The starting design was a 123-residue nanobody modelled against large ribosomal subunit protein uL18, with its CDR3 lying along a target strand and CDR1 and CDR2 resting on the neighbouring sheet.

Target: MKTSERQRLRERRKQRVKNHVQRNKEKLRLTVFKTAKHIYAQIINDLEGKTLVAESTLSPGFKQQLQNGGNVKAAQLVGHLLAEKAVQQGIKEVYYDRNGFVYTGRMKALADAVREKGIKF

Starting nanobody: EVQLVESGGGLVQPGRSLTLSCAASGFPVNFMFMGWYRQAPGKQRELVAAIDIGGTTYADSVKGRFTISRDNAKNSIYLQMNSLRPEDTALYYCAIYMGGGVDIDNPSSADYWGQGTQVTVSS

This is the structural model for those sequences.
């Protein structure tokens, strides 16, 4: 796949996510970003422009349990830790903003972990 | 290793401007919830400005005068401080939230801090 084709596919995925976010502005947004070594997640109230919960493979709570932040187990733990705090705040429903990442591997594992704690999306 | 290094503080006259920088290492700044806080002598540390994916937040005392921003290429966040007043005199800190509930009005909920840079506004 040519570089320009790869860029075009990524932009198409970003636009689809962007349109979904616009339609669900009144809902809480679970946004996730990853690098080769780490994964980062936040639940954001877009109406107020405020982050309610944050979790990552760099947090002290994560580091007490796992050292490797770049795998599926790490994504699962981030999802569980994020969701535990979210449930404590009464968060029951979000929409998932993948920032253009494909829904596989670590992205899927984080989402599944959040759903296991009872958060709908 | 997560590190935050502030710079750009100094002594300036009232009405002048300064730009503070916070250079980050160990994580990319572009998706992080980060903020600038300040502590004046004899006072508690207070929020100045915060930035995340959802937008920016400012303390009422600095709205319209200060602007928080980030530069992904330099992996840094900035605080542009215009129309400086003597009451802006403080030690300014960069902070980041990595896990748990986020309470920007409670500085102890931040996970990592820089060492701070002094801003003094005096005639």
């Amino acid at each position: 796949m040519k570089t320009s084709e790869r860029q075009r596919l990524r932009e198409r995925r970003k636009q689809r996510v962007k349109n979904h976010v616009q339609r669900n502005k009144e809902k809480l947004r679970l946004t996730v970003f990853k690098t080769a070594k780490h994964i980062y997640a936040q639940i954001i109230n877009d109406l107020e422009g405020k982050t309610l919960v944050a979790e990552s493979t760099l947090s002290p709570g994560f580091k007490q349990q796992l050292q490797n932040g770049g795998n599926v187990k790490a994504a699962q733990l981030v999802g569980h830790l994020l969701a535990e705090k979210a449930v404590q705040q009464g968060i029951k429903e979000v929409y998932y903003d993948r920032n253009g990442f494909v829904y596989t591997g670590r992205m899927k594992a984080l989402a599944d972990a959040v759903r296991e704690k009872g958060i709908k999306f | 290793e997560v590190q935050l290094v502030e710079s750009g503080g100094g002594l300036v006259q009232p009405g002048r401007s300064l730009t503070l920088s916070c250079a980050a290492s160990g994580f990319p700044v572009n998706f992080m919830f980060m903020g600038w806080y300040r502590q004046a002598p004899g006072k508690q540390r207070e929020l100045v400005a915060a930035i995340d994916i959802g937008g920016t937040t400012y303390a009422d005392s600095v709205k319209g005068r200060f602007t928080i921003s980030r530069d992904n290429a330099k992996n840094s966040i900035y605080l542009q401080m215009n129309s400086l007043r003597p009451e802006d005199t403080a030690l300014y800190y960069c902070a980041i939230y990595m896990g748990g509930g986020v309470d920007i009005d409670n500085p102890s909920s931040a996970d990592y801090w820089g060492q701070g840079t002094q801003v003094t506004v005096s005639s």

In CDR3, Met98, Gly100 and Val102 paired backbone to backbone with target Ser56, Ala54 and Leu52, respectively. CDR1 covered target Phe33, Tyr40, Gln42 and Thr51, while CDR2 met target Ile44 and Thr51. Numbering runs sequentially along each chain and follows no antibody scheme. All structures and binding outcomes here were computed, not measured. Each variant was compared with its parent, the best design up to that point.

What p.Gly100Ile produced was weaker predicted binding. In the parent, binder Gly100 sat in the middle of the paired stretch of CDR3, hydrogen-bonded to the backbone of target Ala54. With isoleucine there, the nanobody could not be placed reliably. A branched side chain may have lacked room where the two backbones came so close.

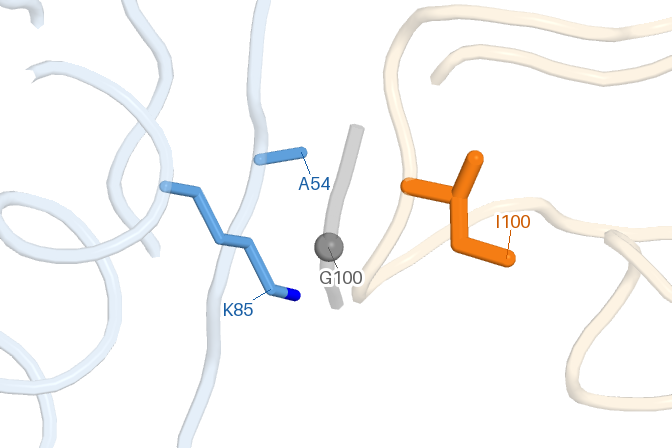
Close-up of p.Gly100Ile, with the old side chain in gray, the new one in orange, and target Ala54 and Lys85 in blue. Only one of the repeated predictions is pictured each time, with dashes for its possible hydrogen bonds; a bond that most other predictions lack is treated as absent in the text.

The variant p.Met32Asn/p.Ile53Arg was expected to weaken binding. Met32 in CDR1 had rested against target Tyr40, and Ile53 in CDR2 against target Ile44, but the variant gave no trustworthy arrangement. Both substitutions put polar groups where hydrophobic side chains had met the target, so either could have been responsible.

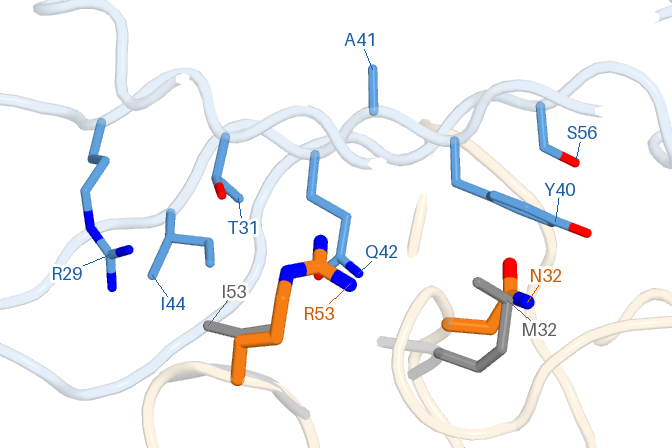
The p.Met32Asn/p.Ile53Arg variant laid onto the parent's pose, near target Tyr40, Gln42 and Ile44.

On a quick pass, p.Gly99Arg/p.Asp111Ile seemed to hurt predicted binding. Within CDR3, Gly99 had only grazed target Ala54, Glu55 and Ser59, and Asp111 had leaned on target Pro60. The variant's placement was uncertain. Arginine may have crowded the strand pairing, although its effect could not be separated from that of the isoleucine.

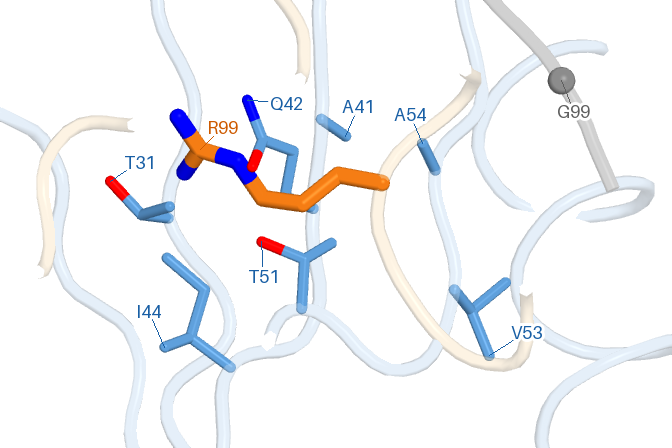
The p.Gly99Arg substitution overlaid on the parent's pose, with target residues including Gln42, Val53 and Ala54.

The modelled result of p.Gly99Val/p.Tyr112Trp was weaker binding. Binder Tyr112 had hydrogen-bonded to the backbone of target Leu58, and tryptophan has a larger ring system with no hydroxyl. Valine, meanwhile, allows fewer backbone conformations than the glycine it replaced in CDR3. Either change might have disturbed the loop, and no dependable complex emerged to distinguish them.

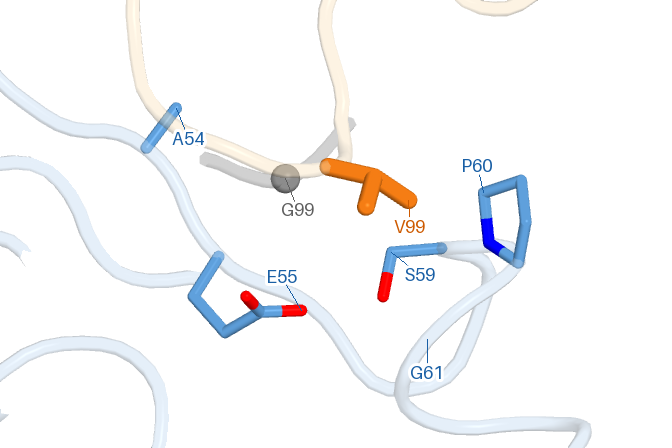
The p.Gly99Val substitution superimposed on the parent's pose, beside target Ala54, Glu55 and Ser59.

The pair p.Met32Asn/p.Gly100Ala was predicted to reduce binding. It altered both the binder methionine lying against target Tyr40 and the glycine paired with target Ala54, and left the binding geometry unresolved. Even a methyl group may be too much at position 100, in keeping with the isoleucine result, but the accompanying asparagine left that unproven.

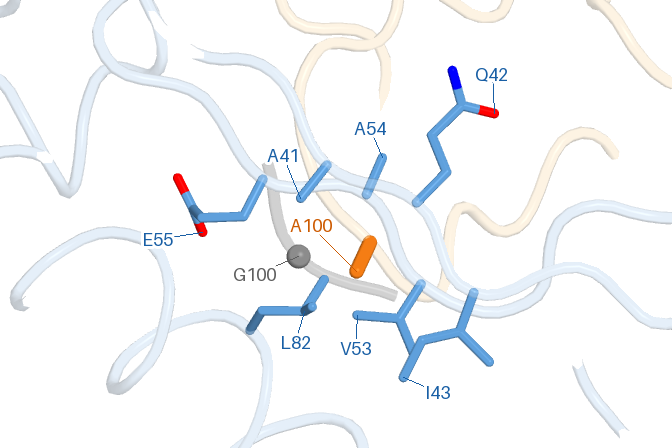
The p.Gly100Ala substitution set on the parent's pose, near target Val53, Ala54, Glu55 and Leu82.

At first look, p.Gly26Asp/p.Val102Asn appeared to harm computed binding. Gly26 in CDR1 had scarcely reached target Leu58, whereas Val102 in CDR3 had nestled against target Thr51, Leu52 and Val53. No credible placement was found for the variant. A polar amide plausibly suited that largely hydrophobic patch less well than valine, though the new aspartate could also have contributed.

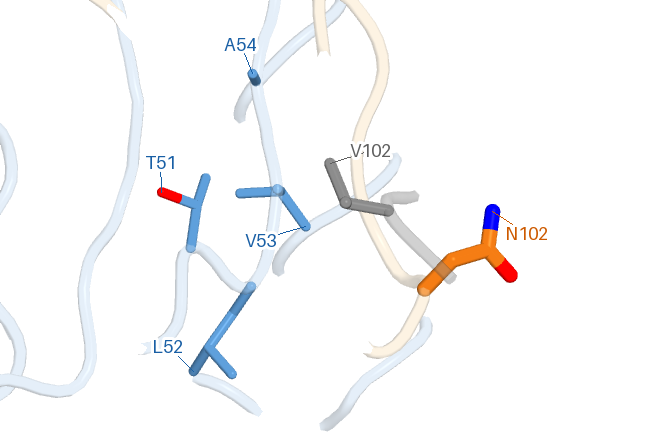
Close-up of p.Val102Asn with target Thr51, Leu52, Val53 and Ala54.

What p.Pro28Met yielded in the prediction was a weaker hold on the target. Pro28 in CDR1 had sat against the ring of target Tyr40, and the methionine variant could not be positioned with confidence. Proline offers a compact surface to an aromatic ring while restraining its own loop, and a long, flexible side chain probably did neither as well.

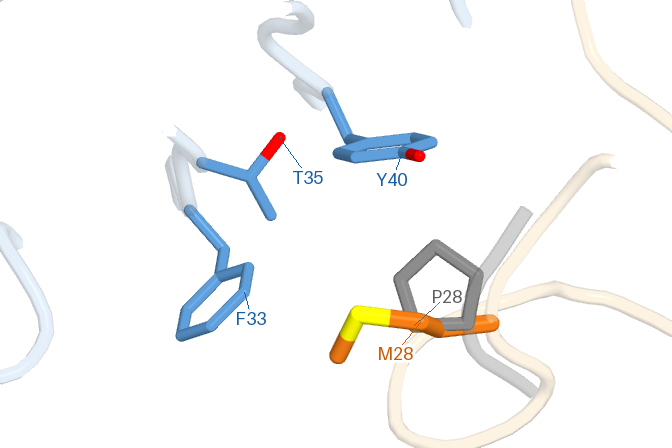
Close-up of p.Pro28Met with target Phe33, Thr35 and Tyr40.

The variant p.Gly54Ile/p.Gly101Tyr was expected to improve binding greatly. Both glycines had made only glancing contact. Now Ile54 in CDR2 lay against target Ile44, Gly49 and Lys50, while Tyr101 in CDR3 reached from target Val53 to the helix, contacting Lys85 and Gln89 and hydrogen-bonding to Gln88. Binder Ile53 also gained contact with target Thr31. The larger side chains apparently filled unused space, with tyrosine supplying both a broad ring and a polar tip, but the credit belonged to the pair. This variant became the parent.

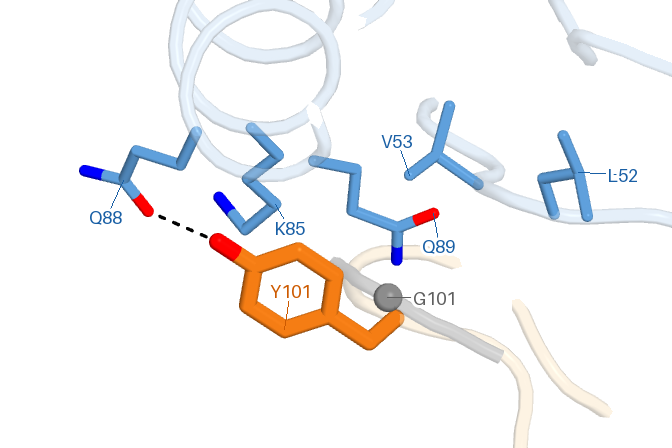
Close-up of p.Gly101Tyr with target Val53, Lys85, Gln88 and Gln89.

Revisited on this parent, p.Pro28Met seemed to hurt predicted binding severely. Replacing the binder proline that met target Tyr40 again left no reliable complex. The added contacts in CDR2 and CDR3 evidently could not make up for this change in CDR1.

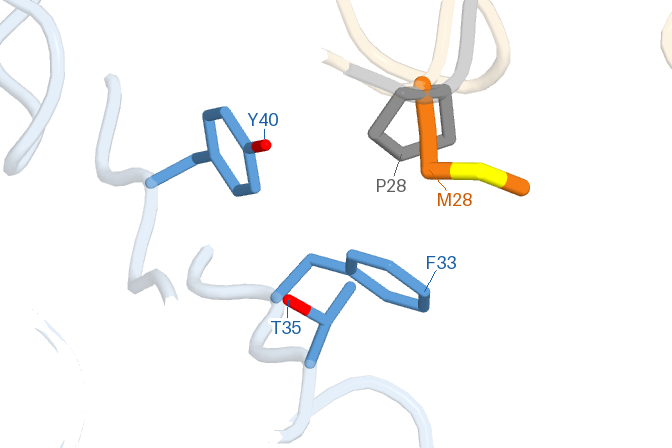
The p.Pro28Met substitution beside target Phe33, Thr35 and Tyr40.

What came of p.Met98Ser/p.Tyr101Gly was much weaker modelled binding. Binder Met98 had lain against target Leu58 and Ser59, and Tyr101 had bridged target Val53 and the helix. With both side chains cut back, the nanobody had no convincing placement. Losing the tyrosine's reach was a plausible cause, but this variant did not isolate it.

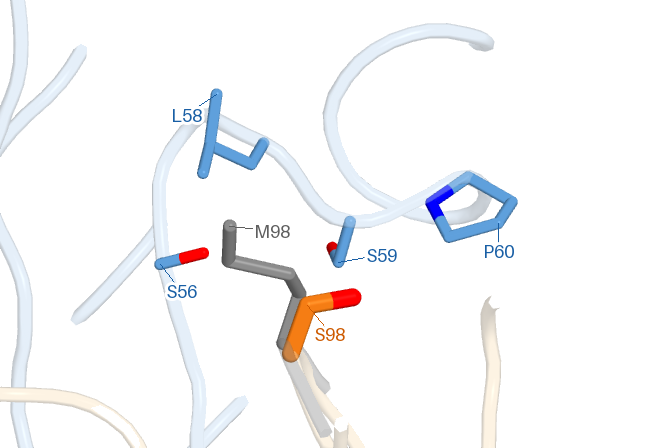
Close-up of p.Met98Ser with target Ser56, Leu58, Ser59 and Pro60.

The substitution p.Ile54Val was expected to leave binding about as it was. The shorter CDR2 side chain still met target Ile44 and Gly49 but no longer reached Lys50, and binder Tyr101 lost its contact with target Val53. A smaller branched hydrophobic residue thus seemed to serve about equally well. The parent kept Ile54.

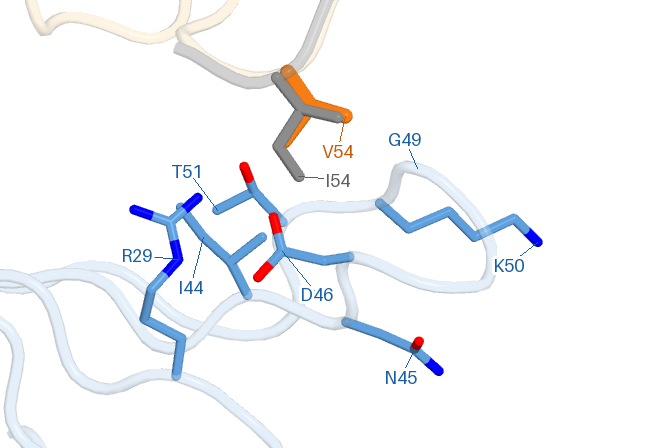
Close-up of p.Ile54Val with target residues including Ile44, Gly49 and Lys50.

A quick reading of p.Asp52Asn suggested that it helped predicted binding. Asp52 in CDR2 had hydrogen-bonded to target Thr51, and asparagine kept that bond while adding one to the backbone of target Gly49. An amide can donate a hydrogen to a backbone carbonyl, which a charged carboxylate cannot. That gain apparently outweighed the contacts lost between binder Ile53 and target Thr31, binder Ile54 and target Lys50, and binder Tyr101 and target Val53. Asn52 was carried forward.

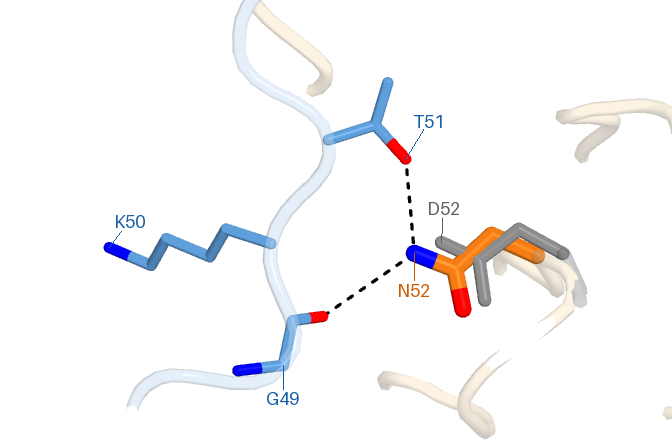
Close-up of p.Asp52Asn with target Gly49, Lys50 and Thr51.

What p.Met98Ser produced on its own was weaker computed binding. Serine preserved the hydrogen bonds to target Ser56 and the contacts with Leu58 and Ser59, so the local contacts did not explain the decline. Elsewhere, binder Phe27 lost contact with target Tyr40, while binder Ile53 regained target Thr31. Methionine's bulk may have helped support CDR1 against the target, and the parent retained it.

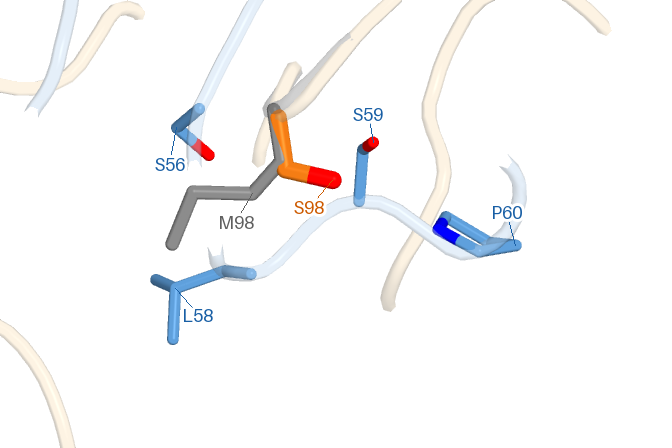
The p.Met98Ser substitution beside target Ser56, Leu58, Ser59 and Pro60.

The substitution p.Met98Leu was predicted to leave binding essentially unchanged. Leucine maintained the backbone bonds to target Ser56 and the contact with Ser59, and exchanged target Leu58 for Tyr40. Set beside the serine result, this suggested that hydrophobic bulk mattered more here than exact shape. Met98 stayed in the parent.

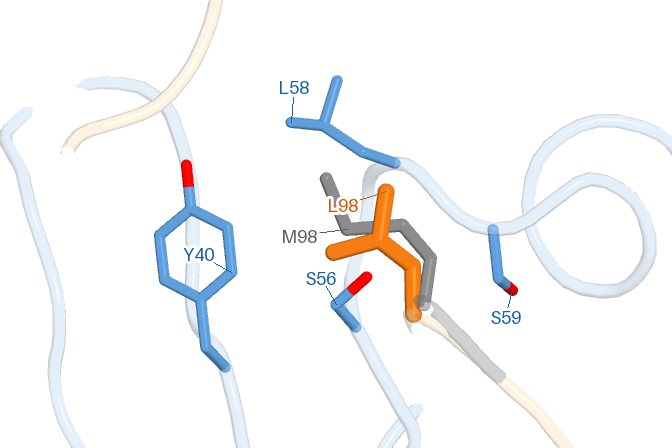
Close-up of p.Met98Leu with target Tyr40, Ser56, Leu58 and Ser59.

On inspection, p.Phe33Asn seemed to help modelled binding. The binder's Phe33, in CDR1, had simply rested on target Thr51. Asparagine kept that contact and formed hydrogen bonds to target Gln42 and Thr51, while binder Tyr101 recovered its contact with target Val53. Glutamine and threonine both offer polar groups, which an amide probably satisfied better than a phenyl ring. This variant became the parent.

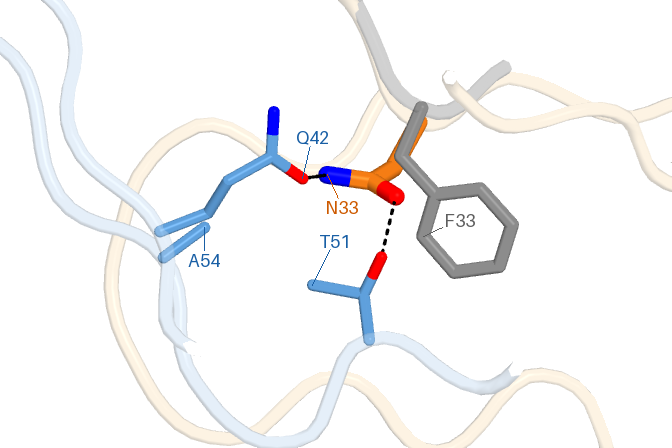
Close-up of p.Phe33Asn with target Gln42, Thr51 and Ala54.

The predicted effect of p.Asn52Leu was weaker binding. Leucine gave up the CDR2 hydrogen bonds to target Gly49 and Thr51 and only brushed those residues and Lys50. Binder Val102 also lost its packing against target Leu52. Since leucine is fairly close to asparagine in size, the comparison pointed to hydrogen bonding as this position's main contribution. The substitution was not kept.

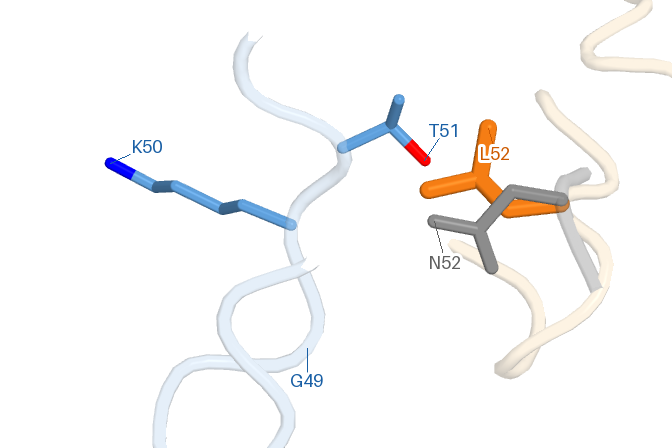
Close-up of p.Asn52Leu with target Gly49, Lys50 and Thr51.

The best design overall was p.Phe33Asn/p.Asp52Asn/p.Gly54Ile/p.Gly101Tyr, which had a confidently modelled interface and was predicted to bind far better than the starting nanobody.

Final nanobody: EVQLVESGGGLVQPGRSLTLSCAASGFPVNFMNMGWYRQAPGKQRELVAAINIIGTTYADSVKGRFTISRDNAKNSIYLQMNSLRPEDTALYYCAIYMGGYVDIDNPSSADYWGQGTQVTVSS

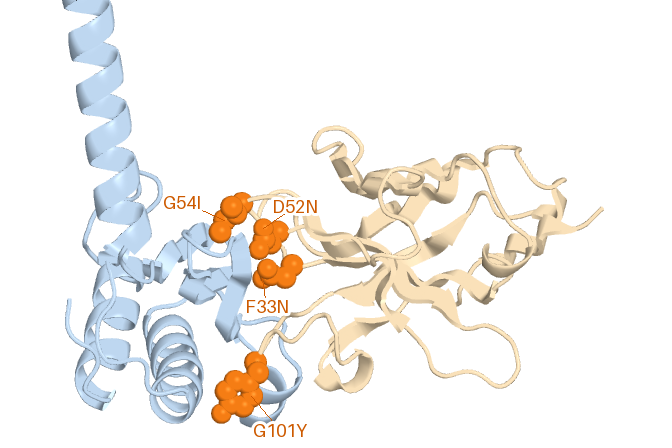
The whole final complex, with the target in pale blue, the binder in pale orange, and the side chains that differ from the start as orange spheres.

Taken together, the predictions favored a binder whose CDR3 backbone, at positions 98, 100 and 102, paired with the target strand from Leu52 to Ser56. That stretch did best with methionine or leucine at 98 and glycine at 100. Binder Gly99 and Val102 also looked worth preserving, though they were changed only alongside other residues. Tyrosine at 101, reaching the target helix, was favored jointly with a branched hydrophobic residue at 54, beside target Ile44.

Around target Gln42, Gly49 and Thr51, the predictions favored small neutral amides at binder positions 33 and 52. Around target Tyr40, they favored keeping binder Pro28, and the best design also retained Phe31, Met32 and Ile53 against the sheet. They argued against bulk at position 100, methionine at 28, serine at 98, and a side chain unable to form hydrogen bonds at 52.